# Redesigning a nanobody against a *Lactobacillus paragasseri* epimerase/dehydratase

The target is an NAD-dependent epimerase/dehydratase family protein from *Lactobacillus paragasseri*.

Target sequence, possibly a single domain: MRVLVIGGAGYIGSHAVRKLIEKGNDVVVLDSLYTGHRKAVDKKAKFYQGDIEDTNLVSKILRDENIDAVMHFAAY

Starting nanobody, numbered sequentially along the chain: QVQLQESGGGLVQPGGSLRLSCAASGSFYRISKMGWYRQDPGKGRELVALIIGDDRPFYAGSVKGRFTISRDNAKNTVYLEMSSLKPEDTAVYYCNANLLTPDDDIENFWGQGTQVTVSS

Structure prediction before any mutation:
């Protein structure tokens, strides 16, 4: 599957990203980097900096990246 | 395990309105995404509208301003209110959900589909 991980640069999200990649999924990450760290994101994942509240950006990612599944990790 | 139950499809005239419902039932940890795709015969499924998390709606450009997606978290049910319907909206509408597992994996489920037909 092609999976969008929102919050994928955070503590929990970055672990989920690595696990998904190890299972053979394609991963796209969206993170504002407010509490997350870009270096925590597996280099095989495509990265977008932004917030889930940017609905135009999220809609663009969902379309352009052919996303099959979405994981959402709360920022707080 | 998990089941998605759609309802609310039917035949309507152009300019009319319909409300689709999709309820998730069974044993699961957390819904990460829920919404609708649609499919014309002989074509692939296209995104219509979805909710990520509790309340974050996202729409295809072709339906923005005409369709409204909402969710009742207590019932694990998502609704699609369709207005100003056009013949081009005729399709089978499929409910879709992504479920997060306790070990941070993701599962993908589909409903059986409900027919929407817009014709005079």
């Amino acid at each position: 599957m092609r999976v969008l991980v929102i919050g994928g640069a955070g503590y929990i999200g970055s672990h989920a990203v690595r696990k998904l990649i190890e299972k053979g999924n394609d991963v796209v990450v969206l993170d504002s980097l407010y509490t997350g760290h870009r270096k925590a994101v597996d280099k095989k994942a495509k990265f977008y900096q932004g917030d889930i509240e940017d609905t135009n950006l999220v809609s663009k990612i969902l379309r352009d990246e052919n996303i099959d599944a979405v994981m959402h990790f709360a920022a707080y | 395990q998990v089941q998605l139950q759609e309802s609310g499809g039917g035949l309507v005239q152009p300019g009319g309105s319909l409300r689709l419902s999709c309820a998730a039932s069974g044993s699961f940890y957390r819904i990460s995404k829920m919404g609708w795709y649609r499919q014309d015969p002989g074509k692939g499924r296209e995104l219509v509208a979805l909710i990520i998390g509790d309340d974050r709606p996202f729409y295809a450009g072709s339906v923005k301003g005409r369709f409204t997606i909402s969710r009742d978290n207590a019932k694990n049910t998502v609704y699609l209110e369709m207005s100003s319907l056009k013949p081009e909206d005729t399709a089978v509408y499929y409910c879709n959900a992504n479920l997060l597992t306790p070990d941070d994996d993701i599962e993908n489920f589909w409903g059986q589909g409900t027919q929407v037909t817009v014709s005079s």

All structures and outcomes here come from computation, and none has been measured by experiment.

## Round 1: Pro57 to Met, Leu100 to Tyr, Asp103 to Leu

In the starting binder, Pro57 and Leu100 graze target Thr55 and Met71, respectively, and Asp103 makes a backbone hydrogen bond to target Lys19. What these changes produce is weaker predicted binding.

Tyr100 packs against target Met71 and bonds to the backbone of target His72, but binder Ser32 loses its own bond there. Met57 and Leu103 find no lasting partner, so the losses probably outweigh the gain.

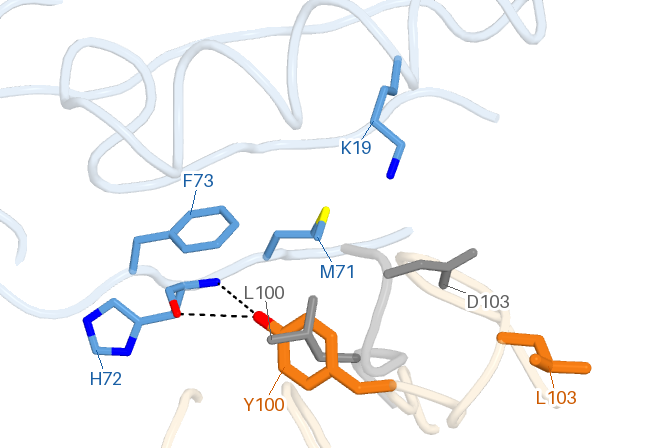
Leu100 to Tyr and Asp103 to Leu, with old side chains in gray, new ones in orange, and target Lys19, Met71, His72 and Phe73 in blue. Here and below, any dashes link polar atoms that lie close in one sampled model; only those that persist from model to model count as bonds in the text.

## Round 2: Ser32 to Arg, Arg56 to Gly, Pro57 to Ala

Binder Ser32 hydrogen-bonds to the target backbone at Val70 and His72. Arg56 rests against target Ile52 and forms a salt bridge with Glu53, while Pro57 brushes target Thr55. Computationally, this variant binds very unfavorably compared with the starting design.

No reliable bound arrangement emerges. Arginine may be too large so near the target backbone, and glycine has no side chain to replace the contacts of Arg56.

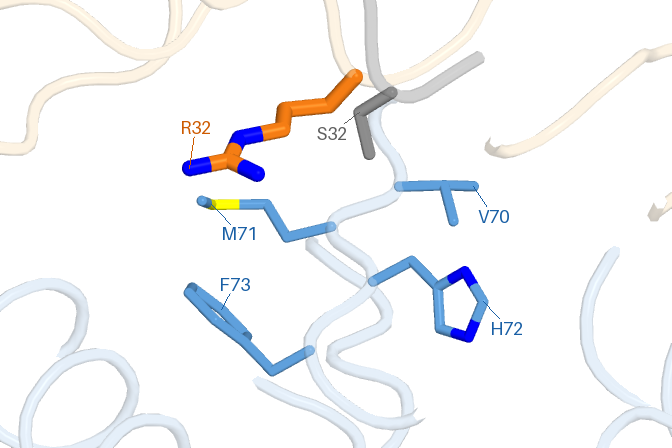
Ser32 to Arg, beside target Val70, Met71, His72 and Phe73.

## Round 3: Ser32 to Thr, Arg56 to Phe, Asp104 to Phe, Ile106 to Val

Binder Ser32 and Arg56 begin with the contacts just described. Asp104 only skims target Ile12, Ala16, Met71 and Phe73, and Ile106 lies against target Ala69 and Met71. Swap in all four and the nanobody ends up a stronger predicted binder. It becomes the best design so far.

Phe104 packs against target Ile12, His15, Ala16, Lys19 and Phe73, and Phe56 against target Ile52 and His72. Thr32 keeps the bond to target Val70, Val106 meets target Val3 and Ala69, and binder Asp103 gains a salt bridge with target Lys23. Burying two aromatic rings plausibly repays the lost Glu53 salt bridge, though no change is tested alone.

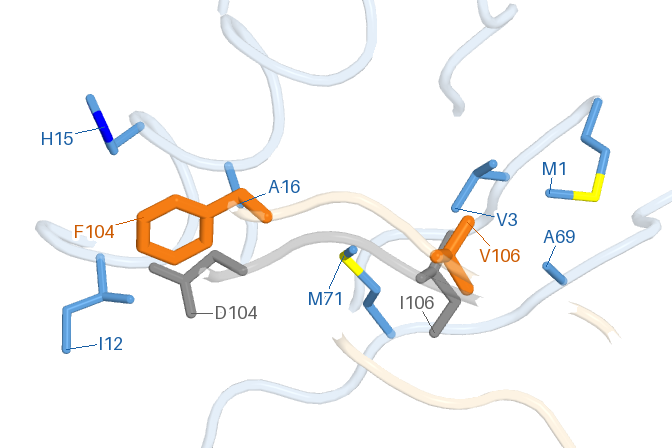
Asp104 to Phe and Ile106 to Val, with target Val3, Ile12, His15, Ala16, Ala69 and Met71.

## Round 4: Thr32 to Ile, Phe56 to Tyr, Phe104 to Leu, Asp105 to Lys

Binder Thr32, Phe56 and Phe104 hold their round 3 contacts, and Asp105 forms a salt bridge with target Lys23. These changes produce much weaker predicted binding than the best design so far.

The binder cannot be placed with confidence. Isoleucine lacks threonine's hydrogen-bonding hydroxyl, and Lys105 would face another positive charge. Either could contribute.

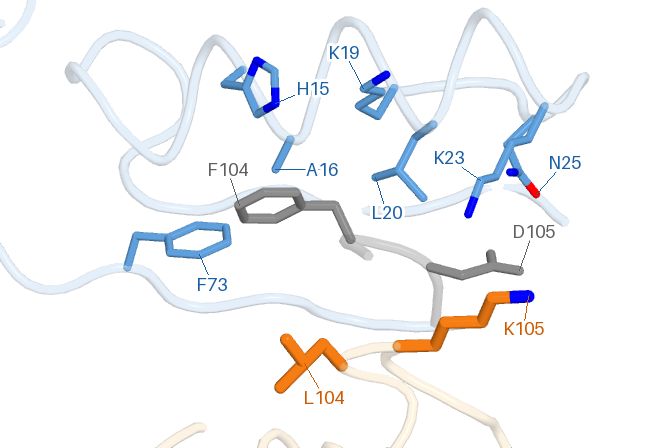
Phe104 to Leu and Asp105 to Lys, overlaid on the earlier pose near target His15, Ala16, Lys19, Lys23 and Phe73.

## Round 5: Lys33 to Phe, Leu50 to Tyr, Ile52 to Leu, Asp105 to Glu

Binder Lys33 touches target Val70, Leu50 touches target Leu62, and Asp105 pairs with target Lys23. The binder's Ile52 nestles among the target's Ile6, Ile52, Val70 and His72. In the computation, this variant binds far less favorably than the best design so far.

With no trustworthy complex, the cause is uncertain. Two added rings may crowd the surface facing target Leu62 and Val70.

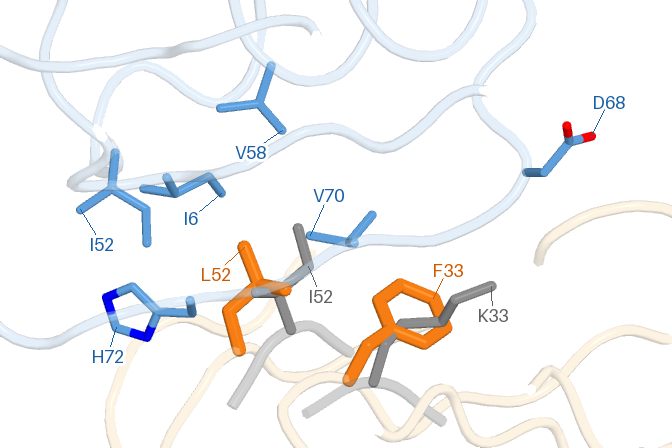
Ile52 to Leu and Lys33 to Phe, with target Ile6, Ile52, Val58, Asp68, Val70 and His72.

## Round 6: Phe56 to Leu, Phe104 to Asp

Binder Phe56 spans target Ile52 and His72, and Phe104 covers the patch around target Ala16. Swap in leucine and aspartate and the design ends up a weaker predicted binder.

Leu56 reaches only target Ile52, and Asp104 hardly engages its patch. Backbone bonds to target His72 and Asp68 return without making up the difference, which suggests that one or both rings matter.

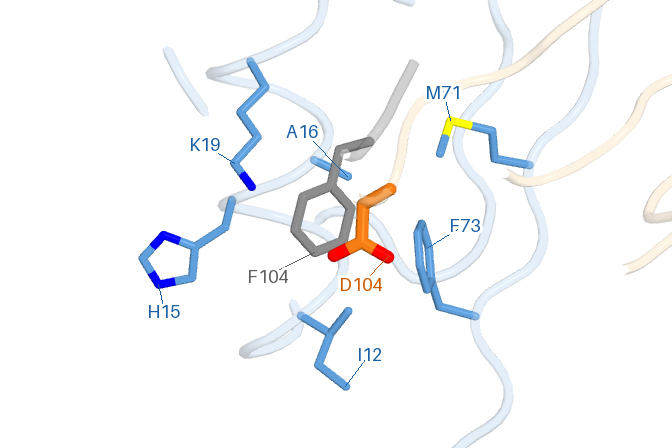
Phe104 to Asp, facing target Ile12, His15, Ala16, Lys19, Met71 and Phe73.

## Round 7: Ile52 to Trp, Tyr59 to Ser

Binder Ile52 occupies the hydrophobic site around target Ile6 and Val70, while Tyr59 has no persistent target contact. What the pair produces is much weaker modelled binding.

The prediction settles on no clear arrangement. Tryptophan's double ring may have an unsuitable shape for the site, or Tyr59 may help support the binder's own loop.

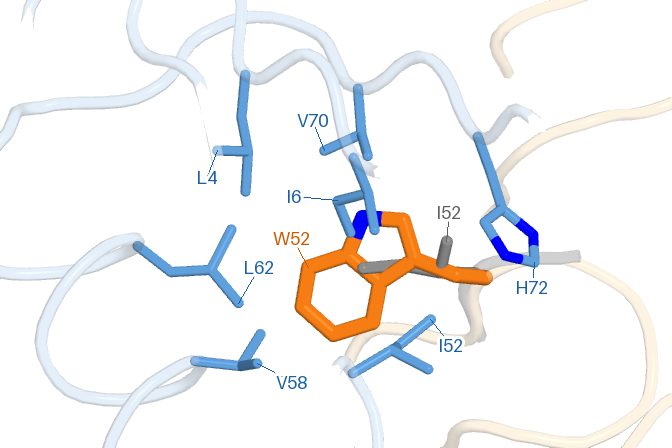
Ile52 to Trp, overlaid on the earlier pose among target Ile6, Ile52, Val58, Leu62, Val70 and His72.

## Round 8: Phe56 to Tyr, Phe58 to Pro

Binder Phe56 contacts target Ile52 and His72, and Phe58 lies along a target helix at Thr55, Val58 and Leu62. Computationally, the variant binds unfavorably compared with the best design so far.

Tyr56 keeps the same partners, but Pro58 lets go of the helix, and binder Leu50 and Val106 also lose packing. Removing the ring at 58 is the likelier cause, despite a new contact between binder Tyr59 and target Thr55.

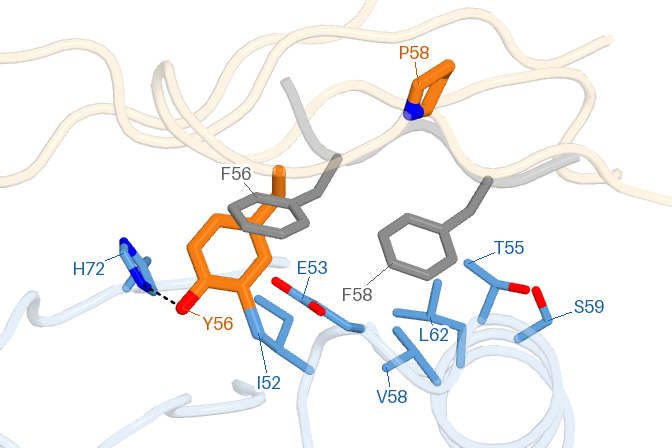
Phe56 to Tyr and Phe58 to Pro, with target Ile52, Thr55, Val58, Leu62 and His72.

## Round 9: Leu50 to Met, Asp105 to His

Binder Leu50 leans on target Leu62, and Asp105 pairs with target Lys23. With both swaps, the design ends up a weaker binder in the prediction.

Met50 still reaches target Leu62, but binder Phe58 no longer does. His105 only grazes target Lys23, whose salt bridge with binder Asp103 also disappears. Leaving that lysine without an acidic partner is a plausible cost.

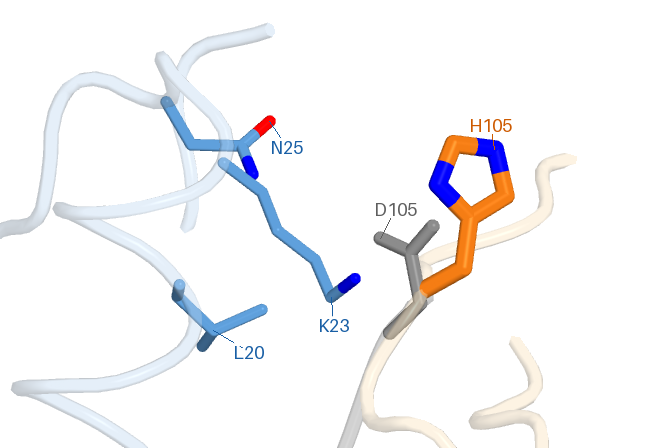
Asp105 to His, near target Leu20, Lys23 and Asn25.

## Round 10: Lys33 to Ala, Glu107 to Leu

Binder Lys33 rests against target Val70, and Glu107 has no regular partner on the target. What these changes produce is tighter predicted binding, and both are carried forward.

Ala33 and Leu107 only brush target Val70 and Met1, respectively. Binder Asn108 gains a hydrogen bond to the backbone of target Asp68, while binder Asp103, Phe104 and Val106 give up some contact. The new bond may help, but the contacts do not clearly explain the gain.

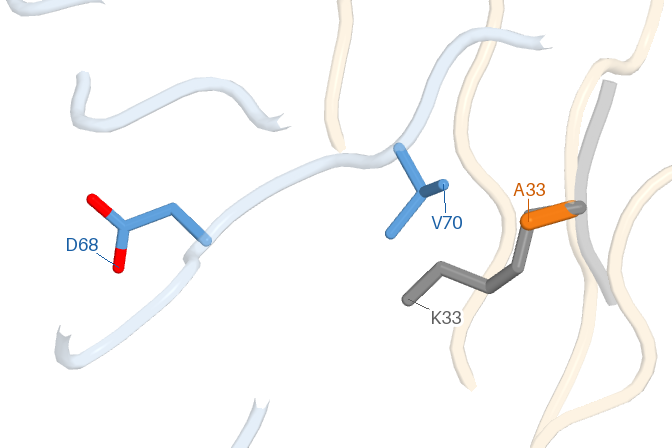
Lys33 to Ala, beside target Asp68 and Val70.

## Round 11: Phe56 to Tyr, Phe58 to Ile, Asp105 to Tyr, Val106 to Glu

Binder Phe56 meets target Ile52 and His72, Phe58 the target helix, and Asp105 target Lys23. Val106 now sits against target Met1, Val3 and Met71. Computationally, this variant binds far less favorably than the best design so far.

Its placement is unresolved. Likely liabilities include removing the acid at 105 and putting a charge into the hydrophobic surroundings of 106.

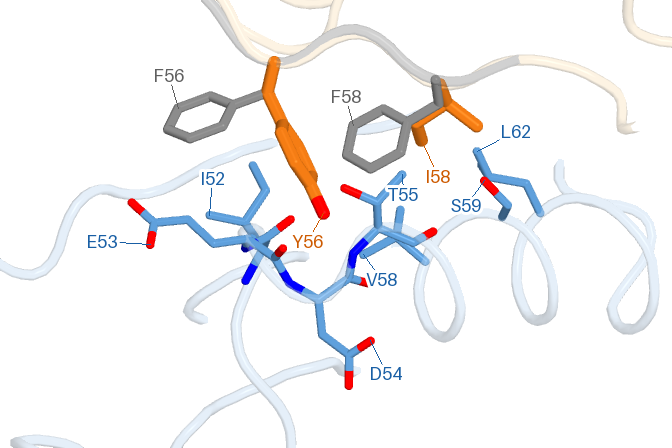
Phe58 to Ile and Phe56 to Tyr, overlaid on the earlier pose with target Ile52, Glu53, Thr55, Val58 and Leu62.

## Round 12: Pro57 to Thr, Leu99 to Val, Asp103 to Glu

Binder Pro57 and Leu99 lightly touch target Thr55 and Met71, respectively, and Asp103 now makes a backbone hydrogen bond to target Lys23. Swap in all three and the nanobody is predicted to bind much like the best design so far, which stays in place.

Each new residue repeats its predecessor's contact, although binder Ile52 slips off target Ile6. A bond made through the backbone can presumably survive a slightly longer side chain.

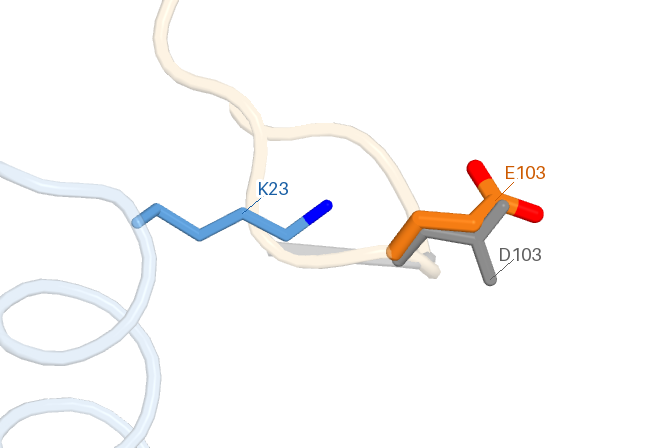
Asp103 to Glu, next to target Lys23.

## Round 13: Arg30 to Trp, Leu99 to Val, Asp103 to Glu

Binder Arg30 hydrogen-bonds to the backbone of target His72, while Leu99 and Asp103 begin as in round 12. This combination produces tighter predicted binding and becomes the best design so far.

Trp30 packs against target Phe73, Val99 has no stable contact, and Glu103 retains the bond to target Lys23. Because the changes at 99 and 103 bring no gain alongside Thr57 in round 12, the aromatic contact of Trp30 is the likeliest source, though it is not strictly isolated.

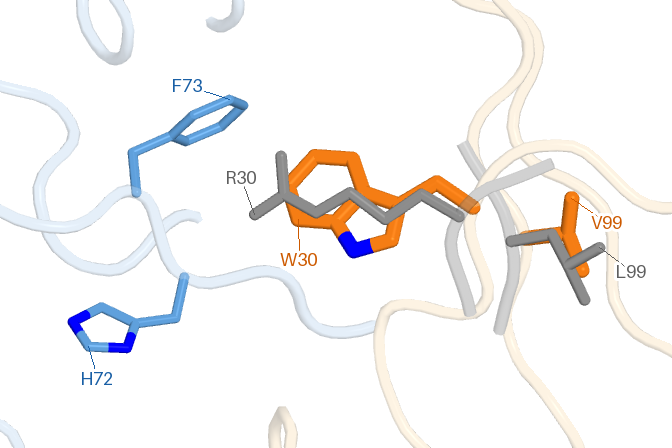
Arg30 to Trp and Leu99 to Val, with target His72 and Phe73.

## Round 14: Ile52 to Tyr, Phe56 to Tyr, Leu107 to Phe

Binder Ile52 now packs only against target Val70. Phe56 contacts target Ile52 and His72, and Leu107 skims target Met1. Computationally, the variant binds comparably to the best design so far, and it is not kept.

Tyr52 reaches target Ile6, Ile52, Val58 and Val70, so a single ring can fit. However, Tyr56 trades target His72 for Glu53, binder Phe58 shifts from target Thr55 and Val58 to Ser59, and Phe107 stays peripheral. Gains and losses appear to cancel.

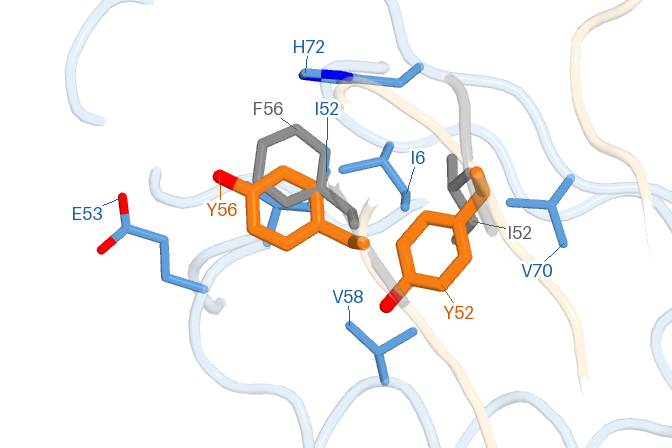
Ile52 to Tyr and Phe56 to Tyr, among target Ile6, Ile52, Glu53, Val58, Val70 and His72.

## Round 15: Thr32 to Met, Phe58 to Leu, Asn98 to Met, Val106 to Met

Binder Thr32 and Asn98 both hydrogen-bond to the backbone of target Val70. Phe58 lies on the target helix, and Val106 touches target Met1 and Val3. Swap in these four and the design ends up a far weaker predicted binder.

No dependable complex is found. Methionine side chains cannot replace the two polar ones, so the hold on the target strand is probably lost.

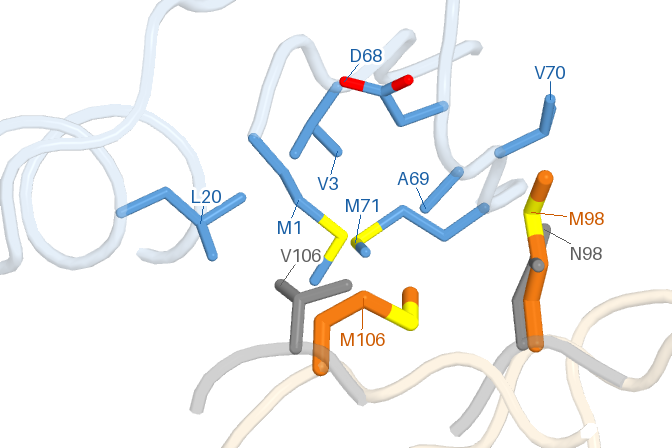
Val106 to Met and Asn98 to Met, overlaid on the earlier pose near target Met1, Val3, Ala69, Val70 and Met71.

## Round 16: Leu100 to Trp, Asn108 to Ile

Binder Leu100 presses against target Met71, and Asn108 bonds to the backbone of target Asp68. What these changes produce is much weaker computed binding.

Trp100 contacts target Met71 and Phe73, and Ile108 contacts target Met1, Asp68 and Ala69. Yet the Asp68 hydrogen bond is gone, and binder Trp30 loses target Phe73. The added packing seems to displace more valuable interactions.

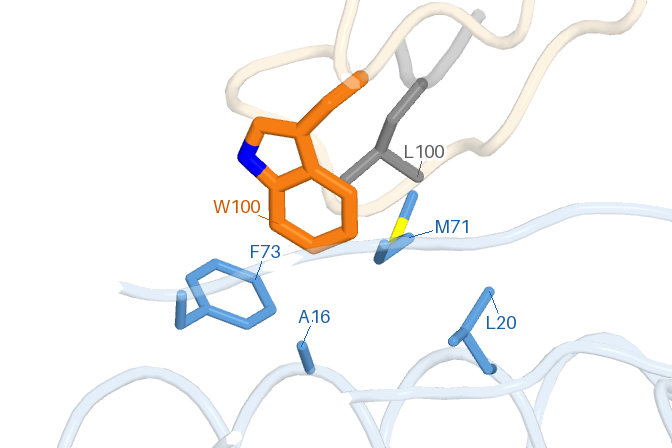
Leu100 to Trp, with target Ala16, Leu20, Met71 and Phe73.

## Round 17: Trp30 to Arg, Asn108 to Thr

Binder Trp30 rests on target Phe73, and Asn108 holds the backbone of target Asp68. Computationally, the variant binds very unfavorably compared with the best design so far.

Arg30 scarcely reaches target Phe73, and Thr108 touches target Met1 without making the hydrogen bond. Round 16 loses the same two interactions, which supports their importance without separating their contributions.

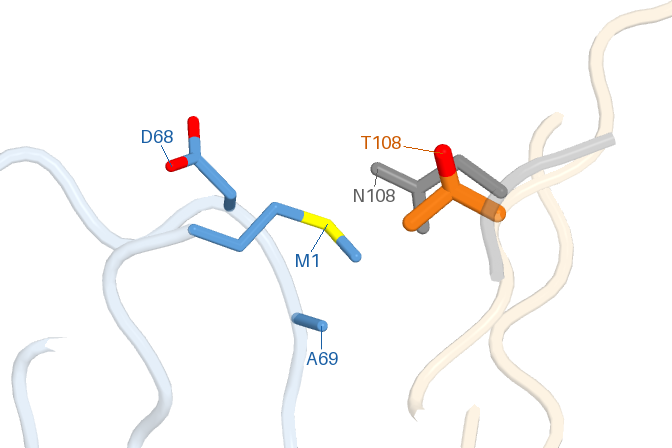
Asn108 to Thr, beside target Met1, Asp68 and Ala69.

## Round 18: Phe58 to Arg, Asn98 to Asp, Glu103 to Asp, Asn108 to Asp

Binder Phe58 covers target Thr55, Val58 and Leu62. Asn98 and Asn108 bond to the target backbone at Val70 and Asp68, and Glu103 bonds to target Lys23. With these swaps, the nanobody ends up a much weaker predicted binder.

The model offers no convincing placement. Aspartate's side chain cannot donate a hydrogen bond to a backbone carbonyl as asparagine's can, and arginine brings charge to a largely nonpolar patch. Both effects may contribute.

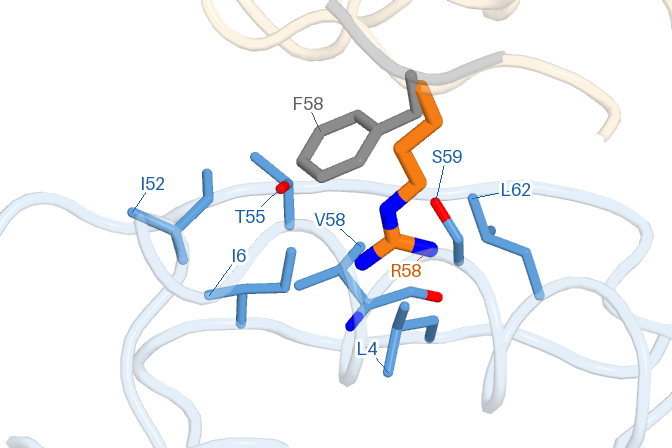
Phe58 to Arg, overlaid on the earlier pose with target Ile52, Thr55, Val58, Ser59 and Leu62.

## The final design

The best design overall comes from round 13 and is predicted to bind far better than the start, with a confidently modelled interface. It carries Ser32 to Thr, Arg56 to Phe, Asp104 to Phe and Ile106 to Val from round 3; Lys33 to Ala and Glu107 to Leu from round 10; and Arg30 to Trp, Leu99 to Val and Asp103 to Glu from round 13.

Final sequence: QVQLQESGGGLVQPGGSLRLSCAASGSFYWITAMGWYRQDPGKGRELVALIIGDDFPFYAGSVKGRFTISRDNAKNTVYLEMSSLKPEDTAVYYCNANVLTPEFDVLNFWGQGTQVTVSS

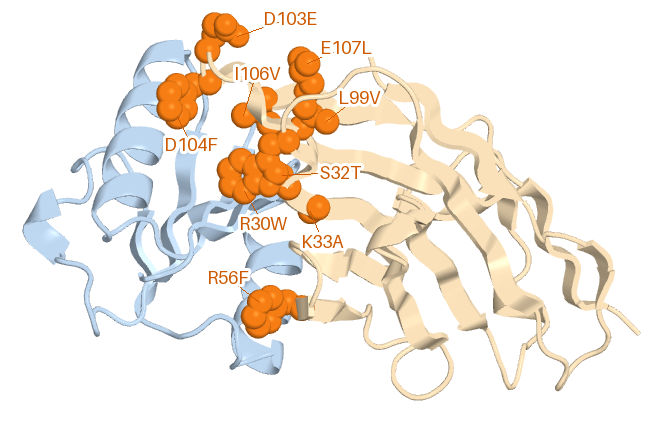
The whole final complex, with the target pale blue, the binder pale orange and the side chains that differ from the start as orange spheres.

## What this target wants from a binder

The predictions favor compact polar side chains facing the target's backbone: binder Thr32 and Asn98 at target Val70, and Asn108 at target Asp68. They also favor an acid, Asp105, opposite target Lys23.

Around these anchors, they favor aromatic rings: Trp30 on target Phe73, Phe56 on target Ile52 and His72, Phe58 on target Thr55, Val58 and Leu62, and Phe104 on target Ala16 and Lys19. The binder's aliphatic Leu50, Ile52, Leu100 and Val106 complete the hydrophobic surface.

Since changes always come in groups, advice on any single position is an inference. With that caution, the predictions argue against removing the hydrogen-bonding side chains or the acid at 105, placing charge at 58, 104 or 106, and adding bulk that pushes a neighboring residue off its partner.